The target is heat shock protein HslJ from Gammaproteobacteria.

Target sequence: MSATIRHLLPAALAFSLMLGGCASTNSSVSVDELIHHTWLLASATDADGKPDTALTGGDRAPIALSFHPDRMGISNACNGMGGDYQVEGDTLKVGNLMQTMMACEPVLMAREDAIKKRLQQPLEMEIDDNASQLILRNNAGVMIFHPSADTTDR

Starting minibinder sequence: MSEEEIEREAKENLEFILKFFKDLIKPGLYLKEYHYNPGNGTFILIFYDEDSGEIQIFMVRVDKLSR

In silico complex, binder last:
């Protein structure tokens, strides 16, 4: 069934409430630590422990993850992407992703496919005490992120 | 899926898109119209750009990641 919903929207202010939408769980990883930083991919390995060059290829800035209380964003692949996430214990689960639909050079499209593939399955999280690394791992391999110098406030 | 469920899904996804794109899209874009196709999870977003006076059209797809 194809249903196209068409609405003409008035010029209304849409404001979002800044609510702590992610409930704290009994996790060793604090959501508060996640949202204080933009996380830049520093290295990645595949299931065999070899470098995953799809995630790191191209001349663009490293893949970046940003977390807000009720959503996350992914940048520096091909398209901008964002969507829901949950933290359950030490596990990150990414829900629906929304993304733009443009074409990029093949190496950046490979970044996009690779990061989406990693996020399709739950990821075990680890953040060290100084928030100097975020480690995301599952059966597909390991990704290590470093906080950006331009840390998002809050 | 009922029409009510489709409309609720579209509005929930649209809210996230507009909030997310505020950080990625230049300031001054004003949403005039949207279309949602639940068959392939695609939005067409039609913006008016206050700075240029032109229409900008974005296609956005919603992917549901399996667990």
């Amino acid at each position: 069934m194809s249903a196209t919903i068409r609405h003409l929207l008035p010029a209304a202010l849409a404001f979002s409430l800044m609510l702590g939408g992610c409930a704290s769980t009994n996790s060793s990883v604090s959501v508060d630590e996640l949202i204080h930083h933009t996380w830049l991919l520093a290295s990645a390995t595949d299931a065999d422990g070899k470098p995953d060059t799809a995630l790191t290829g191209g001349d663009r800035a490293p893949i970046a993850l940003s977390f807000h209380p009720d959503r996350m964003g992914i940048s520096n692949a091909c398209n901008g992407m964002g969507g829901d996430y949950q933290v359950e214990g030490d596990t990150l689960k990414v829900g629906n992703l929304m993304q733009t639909m443009m074409a990029c050079e093949p190496v950046l499209m490979a970044r996009e496919d690779a990061i989406k593939k990693r996020l399709q399955q739950p990821l075990e999280m680890e953040i060290d005490d100084n928030a100097s690394q975020l480690i995301l791992r599952n059966n597909a391999g390991v990704m290590i992120f470093h906080p950006s110098a331009d840390t998002t406030d809050r | 899926m009922s029409e009510e469920e489709i409309e609720r899904e579209a509005k929930e996804n649209l809210e996230f898109i507009l909030k997310f794109f505020k950080d990625l899209i230049k300031p001054g874009l004003y949403l005039k119209e949207y279309h949602y196709n639940p068959g392939n999870g695609t939005f067409i977003l039609i913006f008016y750009d206050e700075d240029s006076g032109e229409i900008q059209i974005f296609m956005v797809r919603v992917d549901k990641l399996s667990r």

All structures and binding outcomes here are computed predictions, with no measurements behind them.

Which word fits the binding of F21W, in the binder's first helix: stronger or weaker?

Prediction: Neither; it about equals the starting sequence, which remains the working design. With either phenylalanine or the larger tryptophan, the binder has no reliable placement on the target.

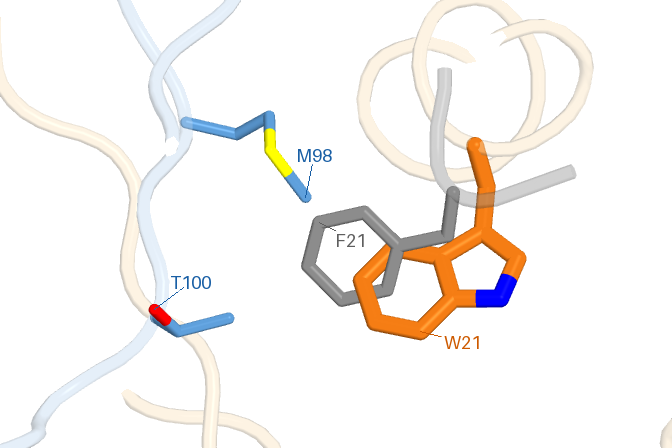
F21W with target Met98 and Thr100, showing the old side chain in gray, the new one in orange and target residues in blue. Throughout, dashed lines are the polar contacts of just the one model drawn; the text goes by what most predictions agree on, which may be fewer bonds.

Would E33W, in the binder's first strand, likely compromise its hold?

Prediction: Unlikely; the hold probably stays the same. Trading a negative charge for a large aromatic ring leaves the docking uncertain, and the mutation is dropped.

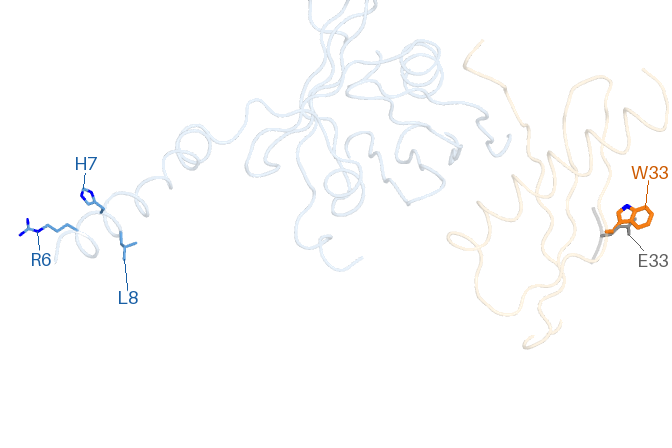
E33W with target Arg6, His7 and Leu8.

How does binding shift, if at all, with Y30N in the same strand?

Prediction: It doesn't shift appreciably. Neither the aromatic ring nor the small amide gives a trustworthy interface, so Tyr30 stays.

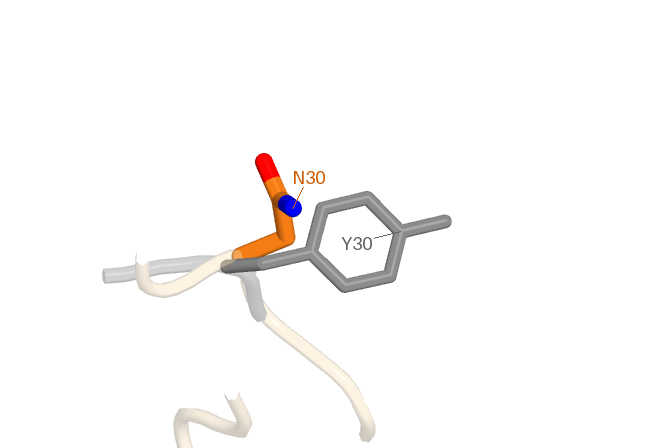
Y30N, with the old binder laid onto the new pose.

What effect does M59F, in the binder's third strand, have on binding?

Prediction: Neutral; binding is essentially unaltered. A rigid ring in place of flexible methionine leaves the binder's position unresolved, and Met59 is retained.

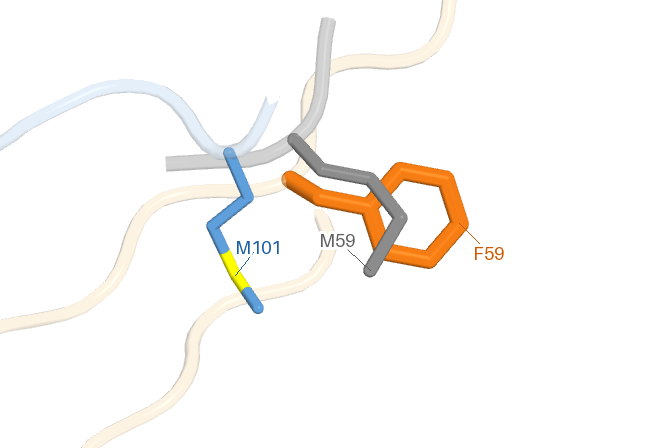
M59F with target Met101.

Is the first-helix mutant A10G a stronger binder than the working design?

Prediction: No, about equivalent. Glycine generally loosens helices, but neither version docks convincingly enough to interpret. Ala10 stays.

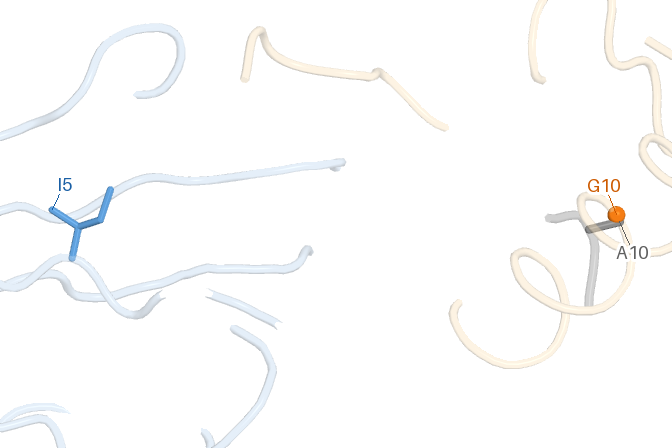
A10G with target Ile5.

Is binding stronger or weaker with S66N, in the loop at the binder's end?

Prediction: Much stronger. The binder now takes a well-defined position. Its Asn66 hydrogen-bonds to the backbone of target Val94, Leu119 and Gln121, and rests against Gln121 and Pro122. An amide reaches farther than serine's hydroxyl and offers separate donor and acceptor groups, which plausibly lets it bridge these two stretches of backbone. S66N enters the working design.

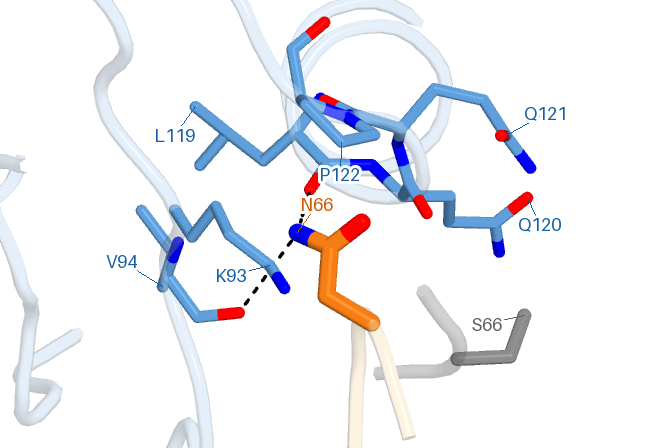
S66N with target Val94, Leu119, Gln121 and Pro122.

Would L65F, in the binder's third strand, likely compromise its hold?

Prediction: Unlikely; the hold would probably tighten. Like leucine, Phe65 touches target Val94, Leu97, Leu119 and Gln120 and shares a backbone hydrogen bond with Gly95, but it also reaches Lys116. The ring probably fills this largely hydrophobic pocket better, although contacts elsewhere also shift. L65F is carried forward.

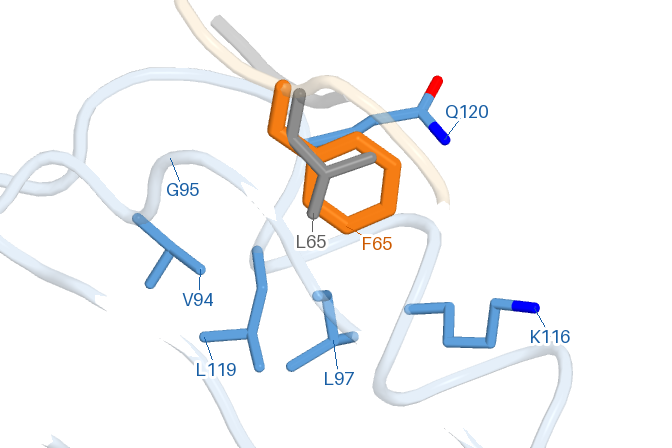
L65F with target Val94, Leu97, Lys116 and Leu119.

How does binding shift, if at all, with N66P in the binder's terminal loop?

Prediction: It shifts sharply downward. Asn66 lies against target Lys93, Gln121 and Pro122 and bonds to the Val94 backbone, whereas proline only grazes Gln120 and Gln121. Binder Phe65 also trades its backbone bond with target Gly95 for one with Asn96. Proline cannot donate a hydrogen bond, and its rigidity may distort the adjoining strand. Asn66 stays.

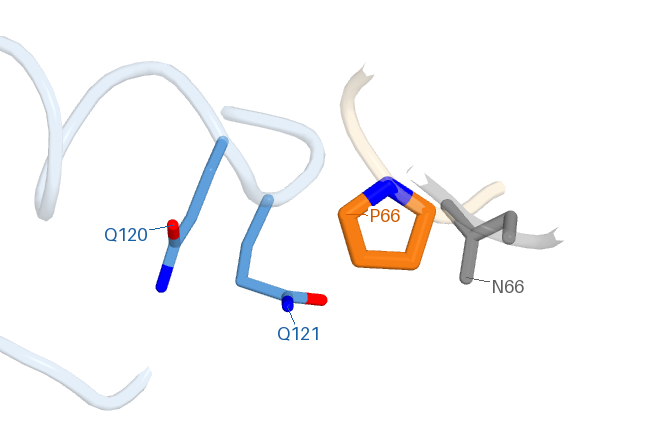
N66P with target Gln120 and Gln121, the old binder overlaid on the new pose.

What effect does F16M, in the binder's first helix, have on binding?

Prediction: Neutral; binding is about the same. Methionine keeps the contacts with target Gly83 and Met98 but gives up Arg71 and Gly82. Gains elsewhere may compensate: binder Phe20 meets target Gly73, and binder Asn66 bonds to the backbone of target Leu119. The working design keeps Phe16.

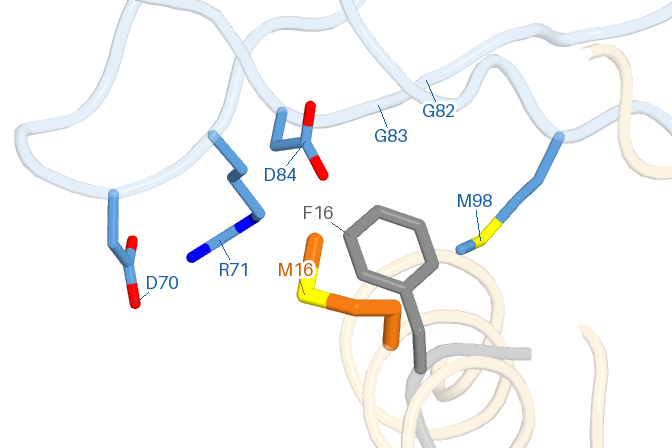
F16M with target Arg71, Gly82, Gly83 and Met98.

Is the third-strand mutant R61Y a stronger binder than the working design?

Prediction: No, far weaker. Binder Arg61 pairs its backbone with target Gln99 and touches Met101, though it sits near the like charge of Lys116. Tyrosine removes that repulsion, yet the binder can no longer be placed reliably, leaving no new contacts to explain why. Arg61 is retained.

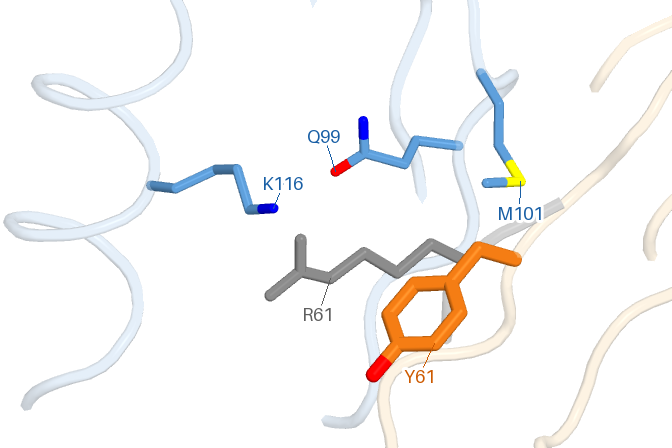
R61Y with target Gln99, Met101 and Lys116.

Which word fits the binding of F16L, in the binder's first helix: stronger or weaker?

Prediction: Weaker. Phe16 spans target Arg71, Gly82, Gly83 and Met98, while leucine reaches only Met98. Glycines leave a strand's backbone exposed, and branched leucine may cover that flat surface less well than a ring or flexible methionine. The mutation is dropped.

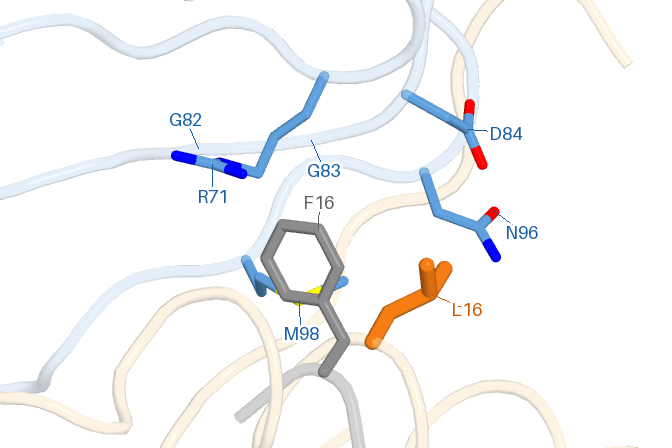
F16L with target Arg71, Gly82, Gly83 and Met98.

Would F20Y, one helical turn along, likely compromise the binder's hold?

Prediction: Yes, it likely would. The ring leaves target Met81 and Gly82 for Arg71 and Met98, and binder Asn13 and Val62 both lose touch with target Asn96. The added hydroxyl finds no hydrogen bond to the target and may push the ring out of place. Phe20 stays.

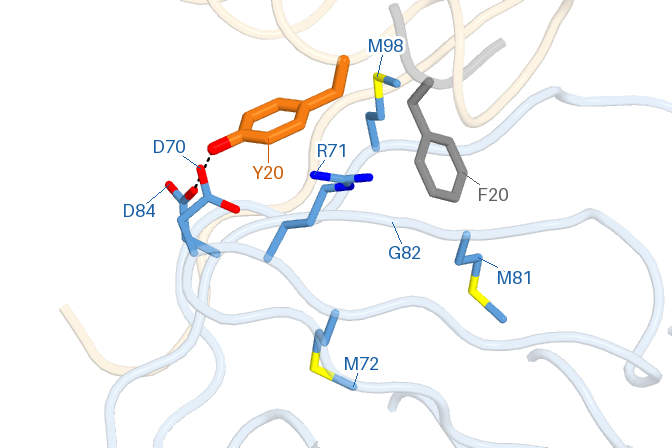
F20Y with target Arg71, Met81, Gly82 and Met98.

How does binding shift, if at all, with M59S in the binder's third strand?

Prediction: It shifts far downward. Ser59 gains a backbone hydrogen bond with target Met101 but loses methionine's packing against it. Contacts with target Asn96 also disappear. Nonpolar contact with Met101 seems to be worth more than the added bond, and Met59 is kept.

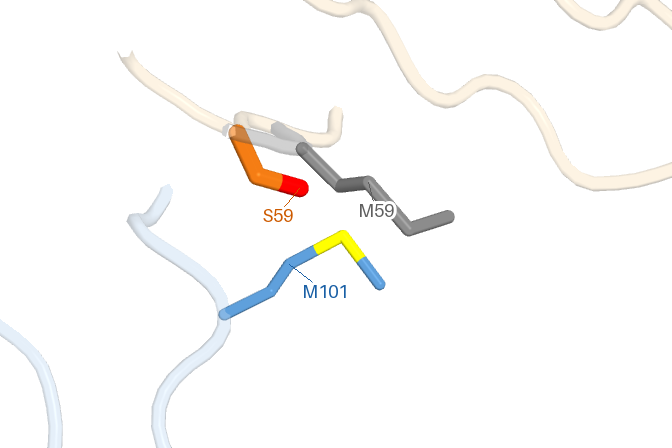
M59S with target Met101.

What effect does L24F, in the binder's first helix, have on binding?

Prediction: Favourable; binding improves. Leu24 merely brushes target Thr100, whereas Phe24 lies across His68, Arg71, Met72, Gly73 and Gly82. A broad ring appears to suit this glycine-rich surface. Binder Asp23 also gains a salt bridge with target Arg71, and binder Ile25 meets target Gly80 and Met98, although some contacts with Asn96 and Gln99 go. L24F joins the working design.

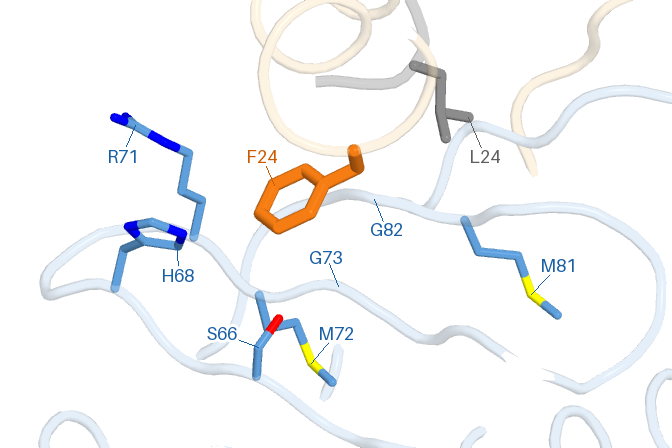
L24F with target His68, Arg71, Met72, Gly73 and Gly82, the old binder overlaid on the new pose.

With Phe24 in place, is the F16M mutant a stronger binder than the working design?

Prediction: No, weaker. Binder Phe16 now covers target Gly83, Asn96, Leu97 and Met98, and methionine keeps only Asn96 and Met98. Neighbouring helix contacts rearrange too. A previously neutral mutation now carries a cost, perhaps because the helix sits differently. Phe16 stays.

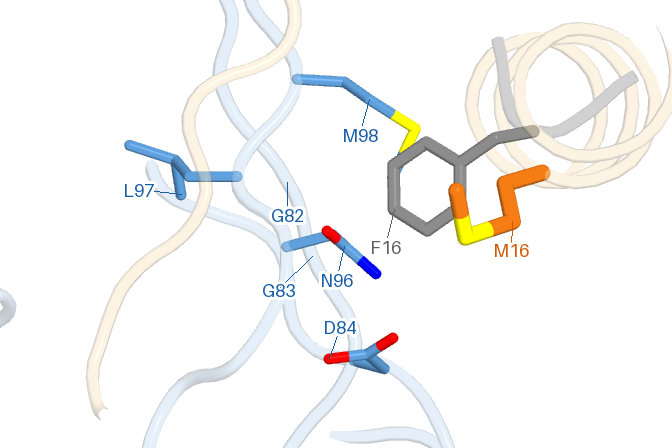
F16M with target Gly83, Asn96, Leu97 and Met98.

Is binding stronger or weaker with N13Y, in the binder's first helix?

Prediction: Much weaker. Asn13 has no lasting target contact in the working design, and tyrosine only skims target Asn96. Binder Phe20 exchanges target Arg71 and Gly83 for Met81, while binder Phe24 loses target Gly82. The added bulk may nudge the helix, though these changes do not clearly explain so large a loss. Asn13 is retained.

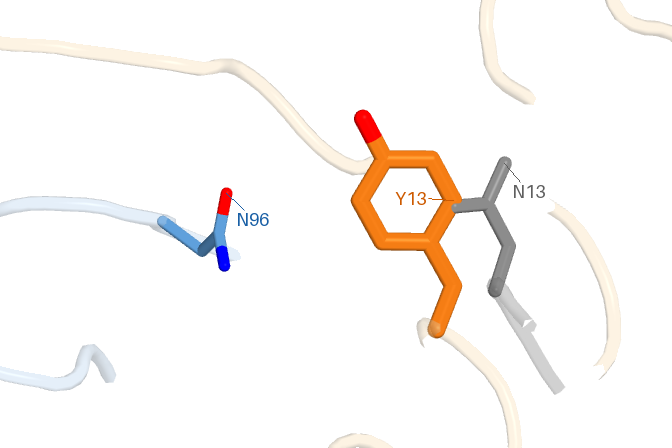
N13Y with target Asn96.

Would S2T, in the binder's opening loop, likely compromise its hold?

Prediction: Unlikely; the hold probably stays the same. Neither residue makes sustained contact with the target, so the extra methyl group presumably has nothing to act on. Ser2 stays.

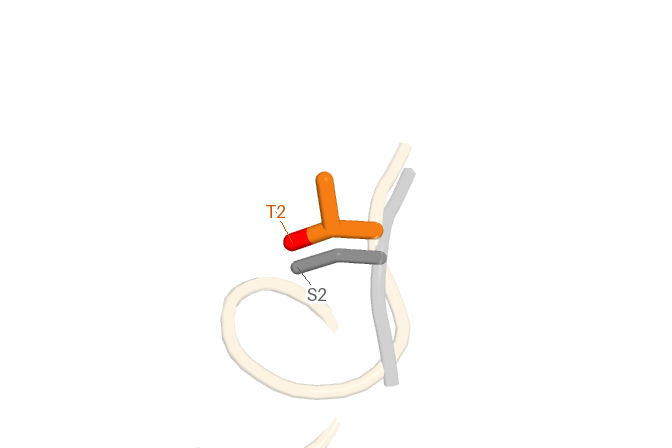
S2T, with the old binder laid onto the new pose.

How does binding shift, if at all, with F58T in the binder's third strand?

Prediction: It shifts downward. Both residues only graze target Thr100, so direct contact does not explain the loss. Binder Phe20 and Phe24 change contacts just as they do with N13Y, suggesting that Phe58 may support the helix from within the binder. The mutation is dropped.

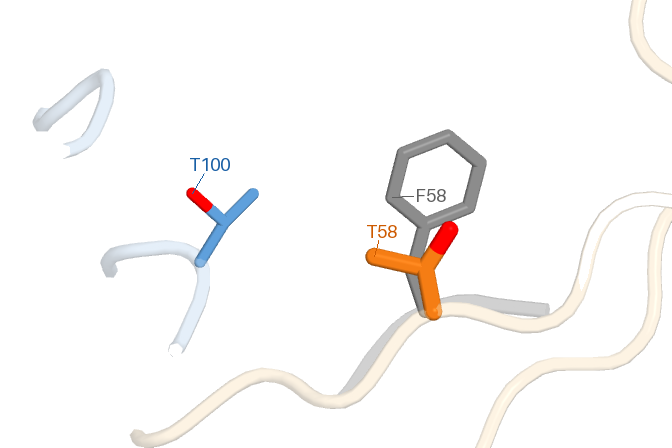
F58T with target Thr100, the old binder overlaid on the new pose.

The best design overall combines S66N, L65F and L24F, and is predicted to bind far better than the starting sequence, with a well-defined interface.

Final sequence: MSEEEIEREAKENLEFILKFFKDFIKPGLYLKEYHYNPGNGTFILIFYDEDSGEIQIFMVRVDKFNR

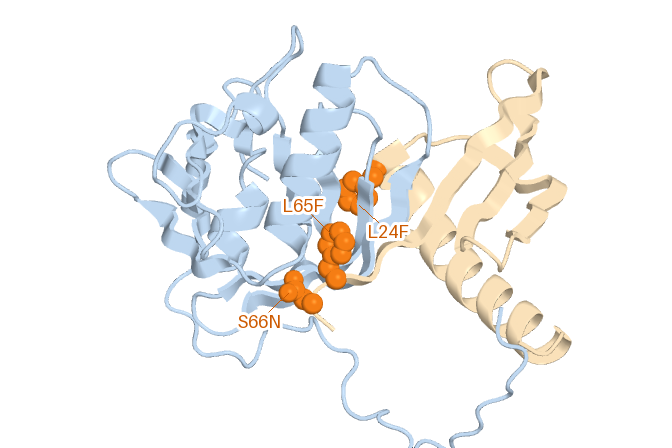
The final complex, with the target in pale blue, the binder in pale orange and the L24F, L65F and S66N side chains as orange spheres.

The predictions favour a binder that pairs a strand with the target's backbone from Gly95 to Met101, through binder Met59, Arg61, Asp63 and Phe65. Along this strand they favour a long nonpolar side chain at 59, arginine over tyrosine at 61, and an aromatic ring at 65 for the pocket around target Leu97 and Leu119. Binder Asp63 adds a salt bridge to target Lys116, though no mutation tests it. Just beyond, an amide at binder position 66 hydrogen-bonds to exposed target backbone and brings the largest predicted gain.

On the binder's helix, the predictions favour phenylalanines at 16, 20 and 24, covering the target's glycine-rich surface and Met98, with binder Asp23 facing target Arg71. They argue against leucine at 16, methionine there once Phe24 is present, tyrosine at 13, 20 or 61, serine at 59 and proline at 66. They also disfavour shrinking Phe58 to threonine, a sign that a residue can matter while making little contact itself.